# Mutating an antibody Fv against the phosphatase SixA

The target was the bacterial phosphohistidine phosphatase SixA: MRCLVLRHAPAESGLPDADRPLSAAGVSLLRQVRGPLQTLVPDLGLIAHSPLRRARETAALLAEVFAVPTQETATLAPGGLEDLLLWLAGQPDAVALVGHEDDLSYWVCHMLTGEAGRFFHFERAGACLLEFRGPLRAGAAELRWLLGPEHLARMARR

The starting binder was an antibody Fv: VH: EVQLVQSGAEVKKPGESLKISCKGSGYTFADFSYSWVRQMPGKGLEWMGFISPREESINYAPSFQGQVTISADKSISTAYLQWSSLKASDTAMYYCARIDYLKLHATMASWGQGTLVTVSS VL: DIQMTQSPSSLSASVGDRVTITCRASQSIRKNLAWYQQKPGKAPKLLIYAASSLQSGVPSRFSGSGSGTDFTLTISSLQPEDFATYYCQQYSGYTFTFGQGTKVEIK

Predicted structure:
């Protein structure tokens, strides 16, 4: 199984937090990076996202290019990550996971090492690709790549 | 070793401003989020809010929104709690705590020693 | 906003007693619950996270259970150093909430 793990694009400030939309800059940035992401993971089967509006809107813009279903899951919201790996077991072989910092970087580091702590953080609209060659468990993932939005955007200018 | 050192006790009058601090050491400050917790004399713990310095975001408890300002300065590894105009009801002990992830759970495992704020005429 | 209700607000017990404190959330918080101990003039100390996981350095006489809305802290055999105030705290989402506290006193 491969997981395209992506932090939502830049969002507006405001209240309530759950309803903060993507900013105009965030929409523009996501339009630059979504093509390169499709090129890197052309066999994506599903885009899963947190229930928060900024994650839902990020997933919707990705789906315009990937042409695959989106699915909301509370396991990508804050406090849900303990259950994310179990949720993944019933999903297609390549899935995008649209979530939030600090949660995503702790989850990815835990999938890579099996340990607590983290050694990187996601930029907004930044992504990594994880691969599980065996069972879905902590410590069993390999990191295929980690790319920031500026690197992805430069790929689009080819 | 992880340490959170808070600024010293304050004695103030109603209407005065105040900014108290919480300095983190022994780790990379900007990699974590920080809560402020109030404890009024003889009362329980009240979560006021947290700041995520790297995210440049703040989440307040509803009862504290607009009542205080939470901020941070990453360059000096310090979180702040600030009042523009103190009230006698702000008399309390104020704790800072680092939010850490243990088995994917955001917990307050590291605490400052507290800052006593006394506001009286 | 998620409200946390602790019971009882206070109790008296003797050394060696089994003590049980309960905490109820106004909606499901999964296992996103911590327990803290606070002694007078001291910062709170984390005892339990994830409803039932014991923090490093905490004696095994402390245990936690529950998920969803109903949670319990148990002290199997109360020791002299356990006379303190105990708080539950939820961390499901971007706002945290403490219970009102339970004071454990010498009988």
């Amino acid at each position: 199984m491969r997981c395209l793990v992506l932090r939502h694009a830049p969002a507006e400030s405001g209240l309530p937090d759950a309803d903060r939309p993507l900013s105009a800059a965030g929409v523009s940035l996501l339009r630059q990076v979504r093509g390169p992401l499709q090129t890197l993971v052309p066999d994506l089967g599903l885009i899963a996202h947190s229930p928060l509006r900024r994650a839902r809107e990020t997933a919707a813009l990705l789906a315009e290019v990937f042409a695959v279903p989106t699915q909301e899951t509370a396991t990508l919201a804050p406090g849900g990550l303990e259950d994310l790996l179990l949720w993944l077991a019933g999903q297609p072989d390549a899935v995008a996971l649209v979530g939030h910092e600090d949660d995503l970087s702790y989850w990815v580091c835990h999938m890579l090492t099996g340990e607590a702590g983290r050694f990187f953080h996601f930029e907004r609209a930044g992504a990594c690709l994880l691969e599980f060659r065996g069972p879905l468990r902590a410590g069993a993932a390999e990191l295929r790549w980690l790319l920031g939005p500026e690197h992805l955007a430069r790929m689009a200018r080819r | 070793e992880v340490q959170l050192v808070q600024s010293g006790a304050e004695v103030k009058k109603p209407g005065e401003s105040l900014k108290i601090s919480c300095k983190g050491s022994g780790y990379t400050f900007a990699d974590f989020s920080y809560s402020w917790v109030r404890q009024m004399p003889g009362k329980g713990l009240e979560w006021m809010g947290f700041i995520s310095p790297r995210e440049e975001s703040i989440n307040y408890a509803p009862s504290f929104q607009g009542q205080v300002t939470i901020s941070a300065d990453k360059s000096i590894s310090t979180a702040y709690l600030q009042w523009s105009s103190l009230k006698a009801s702000d008399t309390a002990m104020y704790y800072c705590a680092r939010i850490d992830y243990l088995k994917l759970h955001a917990t307050m495992a590291s605490w400052g020693q507290g800052t006593l704020v006394t506001v009286s005429s | 906003d998620i409200q946390m209700t602790q019971s009882p607000s206070s109790l008296s017990a003797s050394v060696g007693d089994r003590v049980t404190i309960t905490c109820r959330a106004s909606q499901s918080i999964r296992k996103n619950l911590a327990w803290y101990q606070q002694k007078p003039g001291k910062a709170p100390k984390l005892l339990i996270y994830a409803a039932s996981s014991l923090q490093s350095g905490v004696p095994s006489r402390f245990s936690g259970s529950g998920s969803g809305t109903d949670f319990t802290l148990t002290i199997s055999s109360l020791q002299p150093e356990d006379f303190a105030t105990y708080y539950c705290q939820q961390y499901s989402g971007y706002t945290f909430t403490f219970g009102q506290g339970t004071k454990v006193e010498i009988k």

Binder residues carry the prefix H: (heavy chain) or L: (light chain), and residues without a prefix belong to the target. Numbering runs sequentially along each chain and follows no antibody scheme. All structures and outcomes here were computed, and none was measured in an experiment.

The site spanned several loops and helices. In the starting model, CDR-H1 met R118, and CDR-H2 reached a polar patch around R7, H121 and R124. CDR-H3 lay against D103, Y106, L81, W107, H110 and E82, while the light chain touched L52, P78, G79 and D83.

## Round 1: H:R54K + L:Y94R

When H:R54K + L:Y94R was modeled, the complex was destabilized relative to the start. H:K54 still packed on H121 and made backbone hydrogen bonds to R7 and R124, but lacked the arginine's hydrogen bond to H121. L:Y94 had rested on L52 and P78; its replacement kept only P78 and brought a positive charge near the target's R54. Repulsion and lost packing were plausible costs, though neither mutation was tried alone.

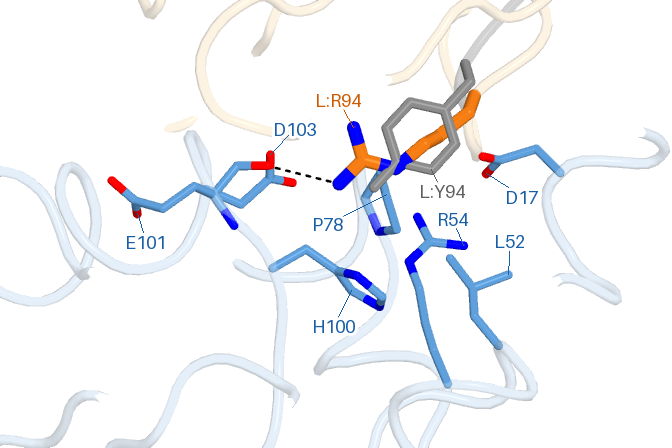
L:Y94R near L52, R54 and P78, with the old side chain in gray, the new one in orange and target residues in blue. Throughout, dashed lines are the polar contacts of just the one model drawn; only those that persist from model to model count as bonds in the text.

## Round 2: H:D31A + H:F32M

According to the model, H:D31A + H:F32M likely diminished binding. The backbone hydrogen bond from position H:31 to R118 survived, but alanine offered no negative charge to complement that arginine. H:F32 had grazed Y106 and R118, whereas methionine grazed only Y106, and H:L104 lost its packing on L81. Either mutation could have been responsible.

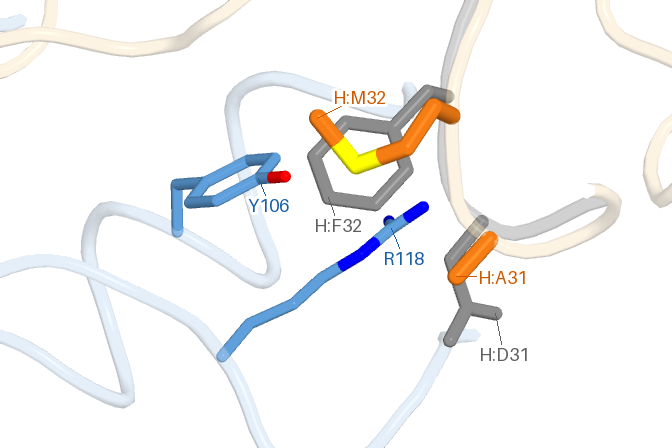
H:D31A + H:F32M beside Y106 and R118.

## Round 3: L:R30Y

The L:R30Y variant was predicted to bind far more weakly than the starting design. L:R30 had formed a salt bridge with D83, and with tyrosine there the Fv could not be placed reliably on the target. A rigid aromatic ring may have fitted poorly at this acidic edge, but there were no dependable contacts to confirm it.

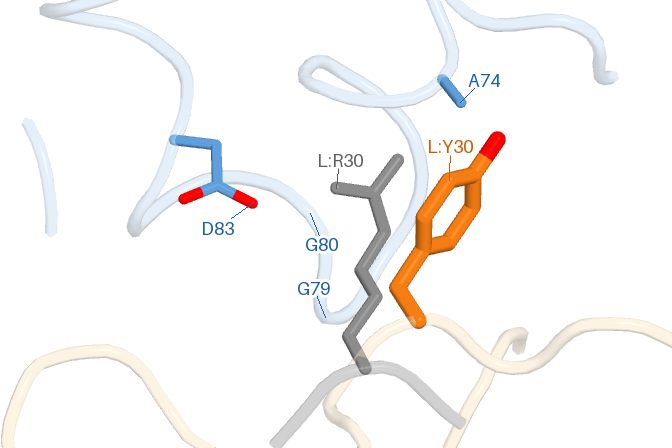
L:R30Y near G79, G80 and D83.

## Round 4: H:F32Y + H:Y101R

Modeling H:F32Y + H:Y101R gave a less stable complex. H:Y101 had hydrogen-bonded to D103 and packed on D103 and Y106. Arginine formed a salt bridge with D103 and kept the packing on Y106, while H:Y32 only brushed D102 and Y106. Even with another new salt bridge, from H:D31 to R118, the pair lost ground. Exposed charges pay to shed water, which may explain why pairing them was not enough.

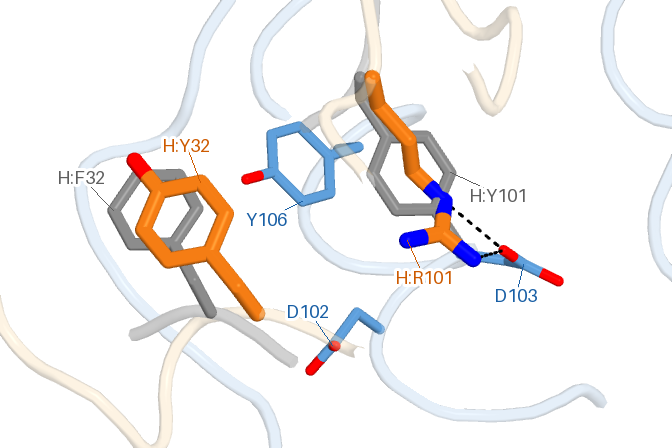
H:F32Y + H:Y101R beside D102, D103 and Y106.

## Round 5: H:Y101W

By the model's account, H:Y101W likely diminished binding severely. No trustworthy bound arrangement emerged to replace the tyrosine's contacts with D103 and Y106. Tryptophan is aromatic too, but it is larger and lacks the hydroxyl, so the position probably required a particular shape and polar group.

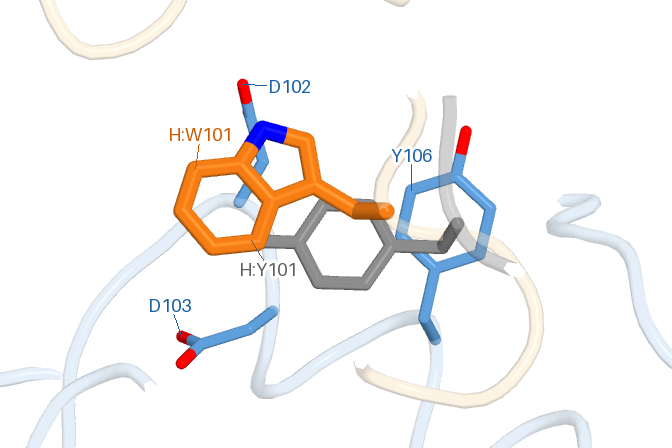
H:Y101W near D102, D103 and Y106.

## Round 6: L:K31S + L:Y91I

For L:K31S + L:Y91I, predicted binding was stronger than that of the starting design. L:K31 had hardly reached E82, whereas serine hydrogen-bonded to it through both backbone and side chain. A short hydroxyl side chain seemed to suit this carboxylate better than a long, mobile lysine. Position L:91 made no lasting target contact with either residue, although an indirect contribution remained possible. H:D31 also gained contact with H121, and L:R30 with G80. Both mutations were carried forward as the best design so far.

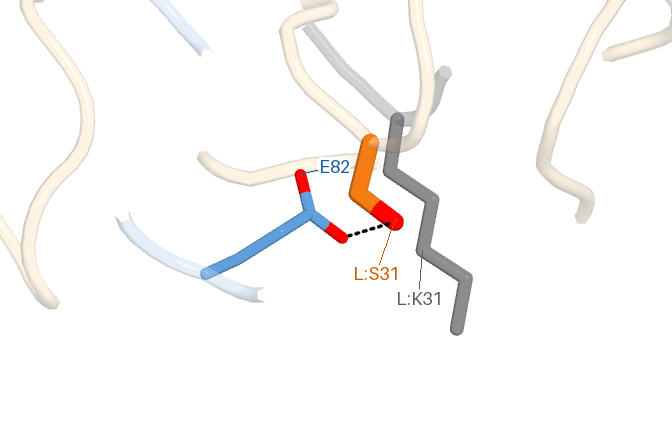
L:K31S beside E82.

## Round 7: H:R54N + H:E55L

When H:R54N + H:E55L was modeled, the stability of the complex was essentially unaffected. H:N54 packed on H121 as the arginine had. H:E55 had formed salt bridges with R7 and R124; leucine instead packed on E101, D102 and H121 and made a backbone hydrogen bond to R124. In this patch of mixed charge, packing apparently made up for the lost ion pairs. The mutations were not kept.

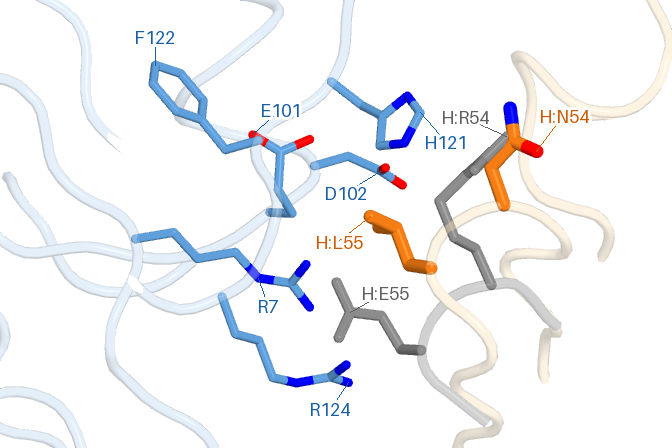
H:R54N + H:E55L among R7, E101, D102, H121 and R124.

## Round 8: L:N32D

The model indicated that L:N32D likely weakened binding a great deal. L:N32 had packed on G79 and hydrogen-bonded to its backbone. Aspartate lost both interactions and placed a negative charge close to E82. The side chains are almost the same size, so the likely cause was chemical: an amide that can donate hydrogen bonds became a carboxylate facing another acid.

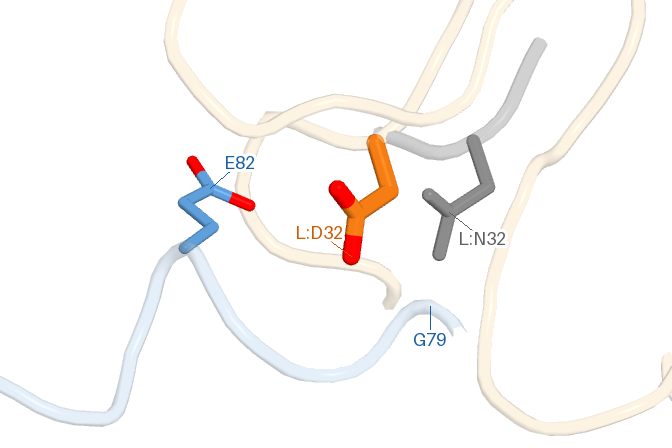
L:N32D beside G79 and E82.

## Round 9: H:K103P + L:R30S

The H:K103P + L:R30S variant had stronger predicted binding than the best design so far. H:K103 had made no persistent target contact, while proline packed on H110 and A116 and may also have stiffened CDR-H3. L:S30 gave up the arginine's salt bridge with D83 and its packing on G80 and E82, only skimming E82 and D83. The proline offered the more visible explanation, but the two effects were not separated. The salt bridge was dispensable in this combination, suggesting that tyrosine's bulk had mattered in round 3. Both mutations were carried forward.

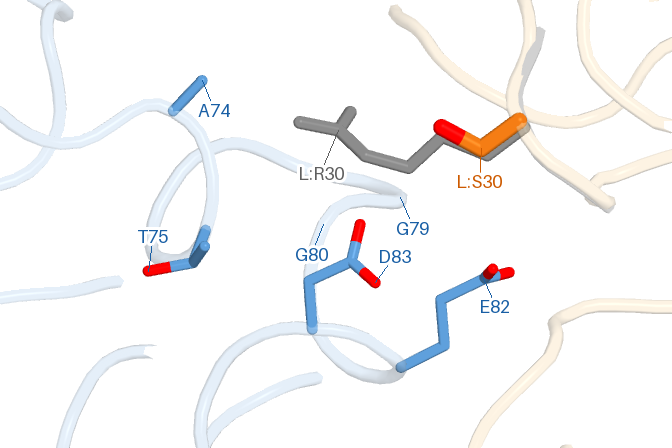
L:R30S near G80, E82 and D83.

## Round 10: L:N32K + L:Y94G

With L:N32K + L:Y94G modeled, the complex was strongly destabilized. L:K32 kept the hydrogen bond to the G79 backbone and traded packing on G79 for packing on E82 and a salt bridge with D83. L:G94 scarcely reached P78, where the tyrosine had covered D17, L52 and P78. Removing the ring probably cost more than the new charge pair returned, though the longer lysine may also have disturbed the fit.

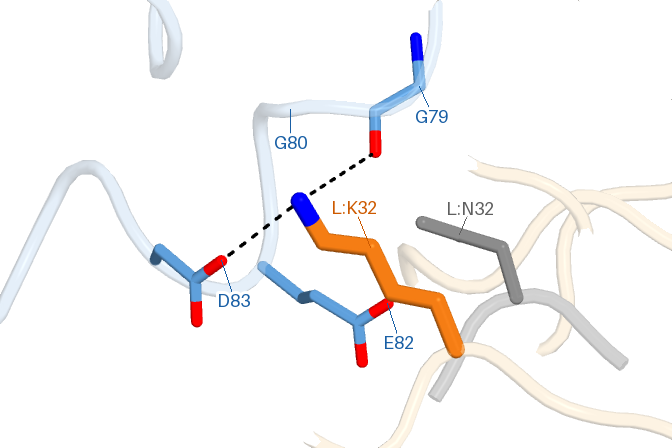
L:N32K near G79, E82 and D83.

## Round 11: H:D31H + L:G93V

Judging from the model, H:D31H + L:G93V likely reduced binding. H:H31 retained the backbone hydrogen bond to R118, and L:V93 touched P78 as lightly as glycine had. These contacts did not explain the decline. Losing the negative charge near R118, or restricting a flexible glycine in CDR-L3, could have contributed.

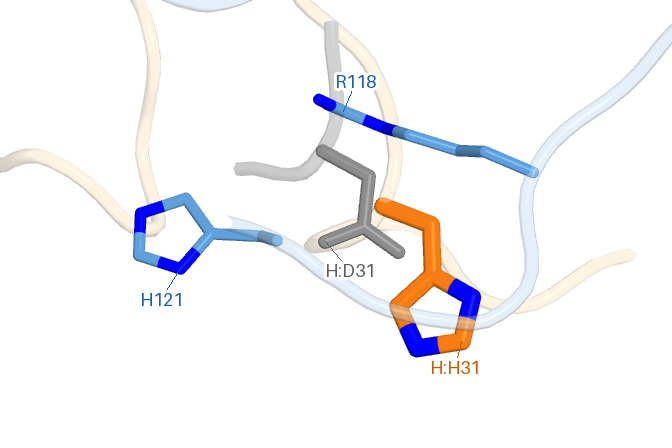
H:D31H beside R118 and H121.

## Round 12: H:D31Y + H:Y101L

Binding of the H:D31Y + H:Y101L variant was computed to be far weaker than that of the best design so far. H:Y31 kept the backbone bond to R118 and added packing on H121. H:L101 still packed on Y106 but lost the tyrosine's packing on D102 and D103 and its hydrogen bond to D103. A purely nonpolar side chain seemed a poor partner for these aspartates.

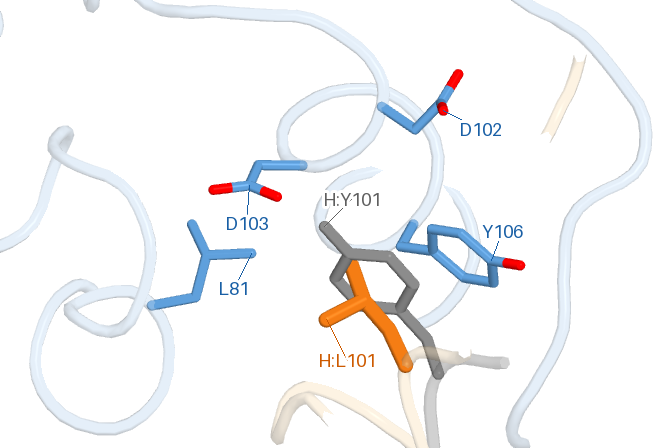
H:Y101L near D102, D103 and Y106.

## Round 13: H:D31Y

When H:D31Y was modeled alone, the complex was destabilized. The backbone bond to R118 persisted, so the contacts offered no direct explanation. Alanine, histidine and tyrosine had now all appeared here in poorer designs, consistent with a preference for negative charge near R118. The decline was smaller than in round 12, implying that H:Y101L had added a cost of its own.

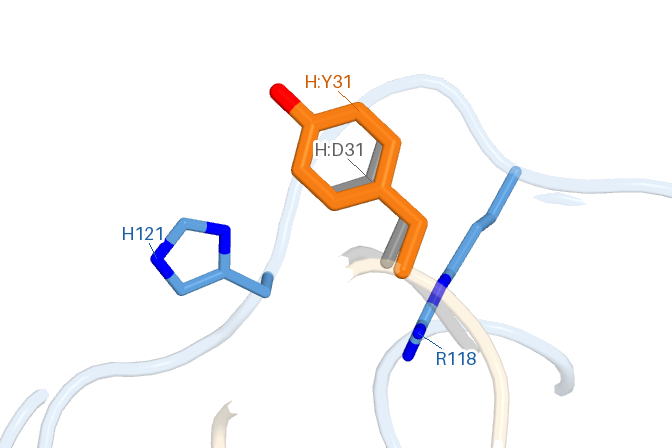
H:D31Y beside R118 and H121.

## Round 14: H:L104Q

From what the model said, H:L104Q likely diminished binding sharply. H:L104 had nestled against L81, W107 and H110, and the glutamine variant yielded no credible docked structure. This largely hydrophobic patch would probably have left a buried amide short of hydrogen-bond partners.

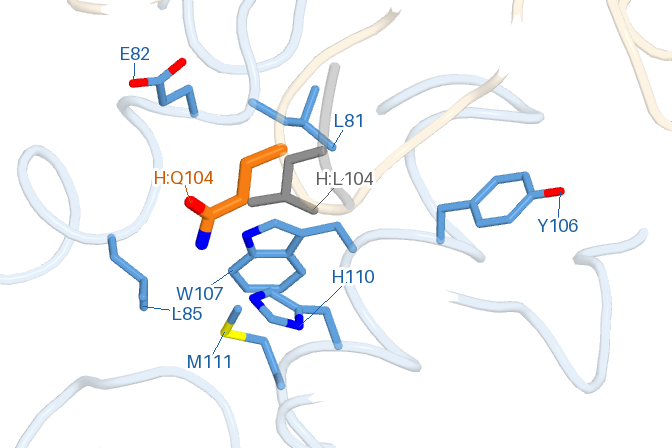
H:L104Q among L81, W107 and H110.

## Round 15: H:P53L

The H:P53L variant was expected to bind more strongly than the best design so far. Neither proline nor leucine made lasting contact with the target, but their neighbors changed partners. H:R54 gained a backbone hydrogen bond to R7 and packing on D102, and H:E55 gained a hydrogen bond to H8. The hydrogen bond from H:R54 to H121, the salt bridge from H:E55 to R124 and the packing of L:Y94 on D17 were lost. Removing the proline may have let CDR-H2 settle more comfortably, although similar contacts had also appeared in poorer designs. The mutation was carried forward.

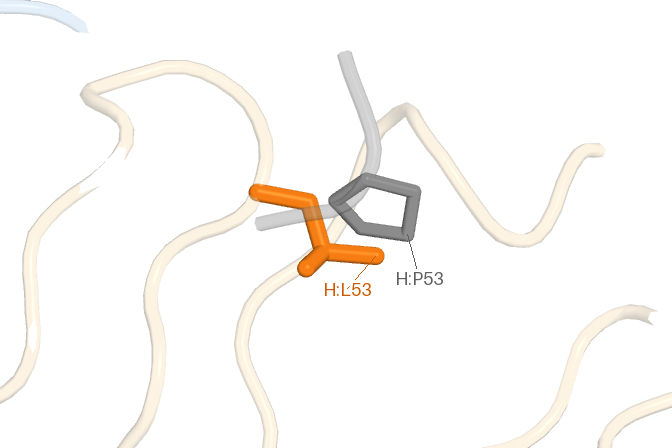
H:P53L, with no target residue close enough to be drawn.

## Round 16: L:F96W

Modeling L:F96W left the complex about as stable as before. Neither aromatic side chain engaged the target consistently. Elsewhere, H:R54 gained a hydrogen bond to the F122 backbone, while H:E55 lost its backbone bond to R124. The larger ring appeared to be tolerated without benefit and was not kept.

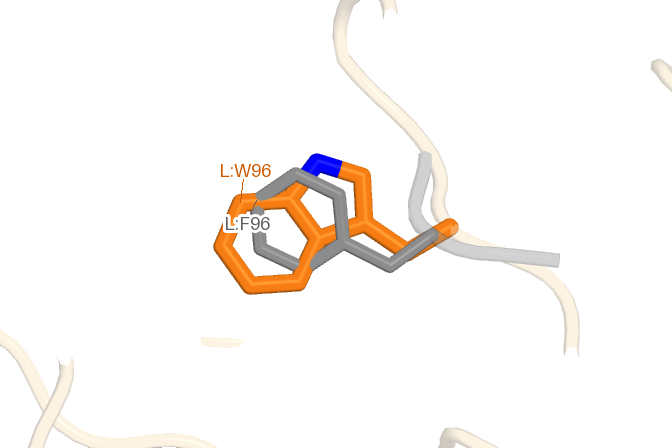
L:F96W, with no target residue near enough to be shown.

## The final design

The best design overall came from round 15 and carried H:P53L + H:K103P + L:R30S + L:K31S + L:Y91I. Its interface was modeled with confidence, and its predicted binding was far stronger than that of the start.

Its sequence was: VH: EVQLVQSGAEVKKPGESLKISCKGSGYTFADFSYSWVRQMPGKGLEWMGFISLREESINYAPSFQGQVTISADKSISTAYLQWSSLKASDTAMYYCARIDYLPLHATMASWGQGTLVTVSS VL: DIQMTQSPSSLSASVGDRVTITCRASQSISSNLAWYQQKPGKAPKLLIYAASSLQSGVPSRFSGSGSGTDFTLTISSLQPEDFATYYCQQISGYTFTFGQGTKVEIK

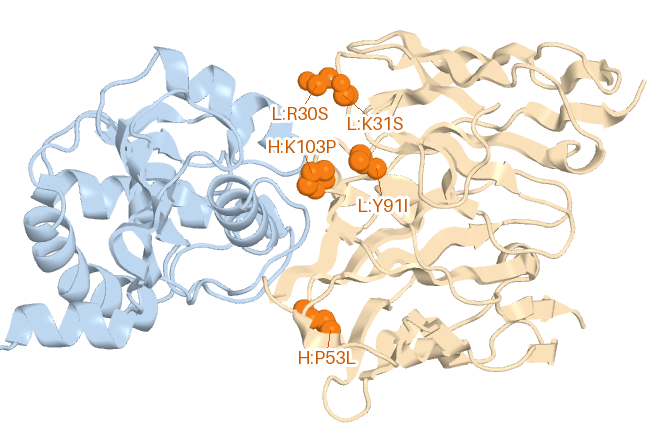
The whole final complex, with the target in pale blue, the binder in pale orange and the side chains that differ from the start as orange spheres.

## What the predictions favored against SixA

In CDR-H3, the predictions favored a hydrophobic leucine at H:104 against L81, W107 and H110, and a tyrosine at H:101 that both packed on Y106 and hydrogen-bonded to D103. Proline at H:103 added packing on H110 and A116.

Along the stretch from P78 to D83, they favored small, neutral hydrogen-bonding residues. L:N32 met the G79 backbone, L:S31 joined H:H105 in bonding to E82, and L:S30 bonded to D83 in the final model. The ring of L:Y94 covered L52 and P78. The serines, like H:P103 and L:I91, were supported only as parts of paired mutations.

Aspartate was preferred at H:31 near R118, and leucine over proline at H:53. In the final model, H:E55 formed salt bridges with R7 and the target's R54, and H:E56 with R124, though an uncharged pair at H:54 and H:55 had done about as well in an earlier design.

The predictions argued against a polar residue at H:104, an acid at L:32, a bulky ring at L:30, and replacing the tyrosines at H:101 or L:94. New salt bridges did not rescue designs that gave up those tyrosines, so close packing and well-placed hydrogen bonds appeared a better guide than added charge.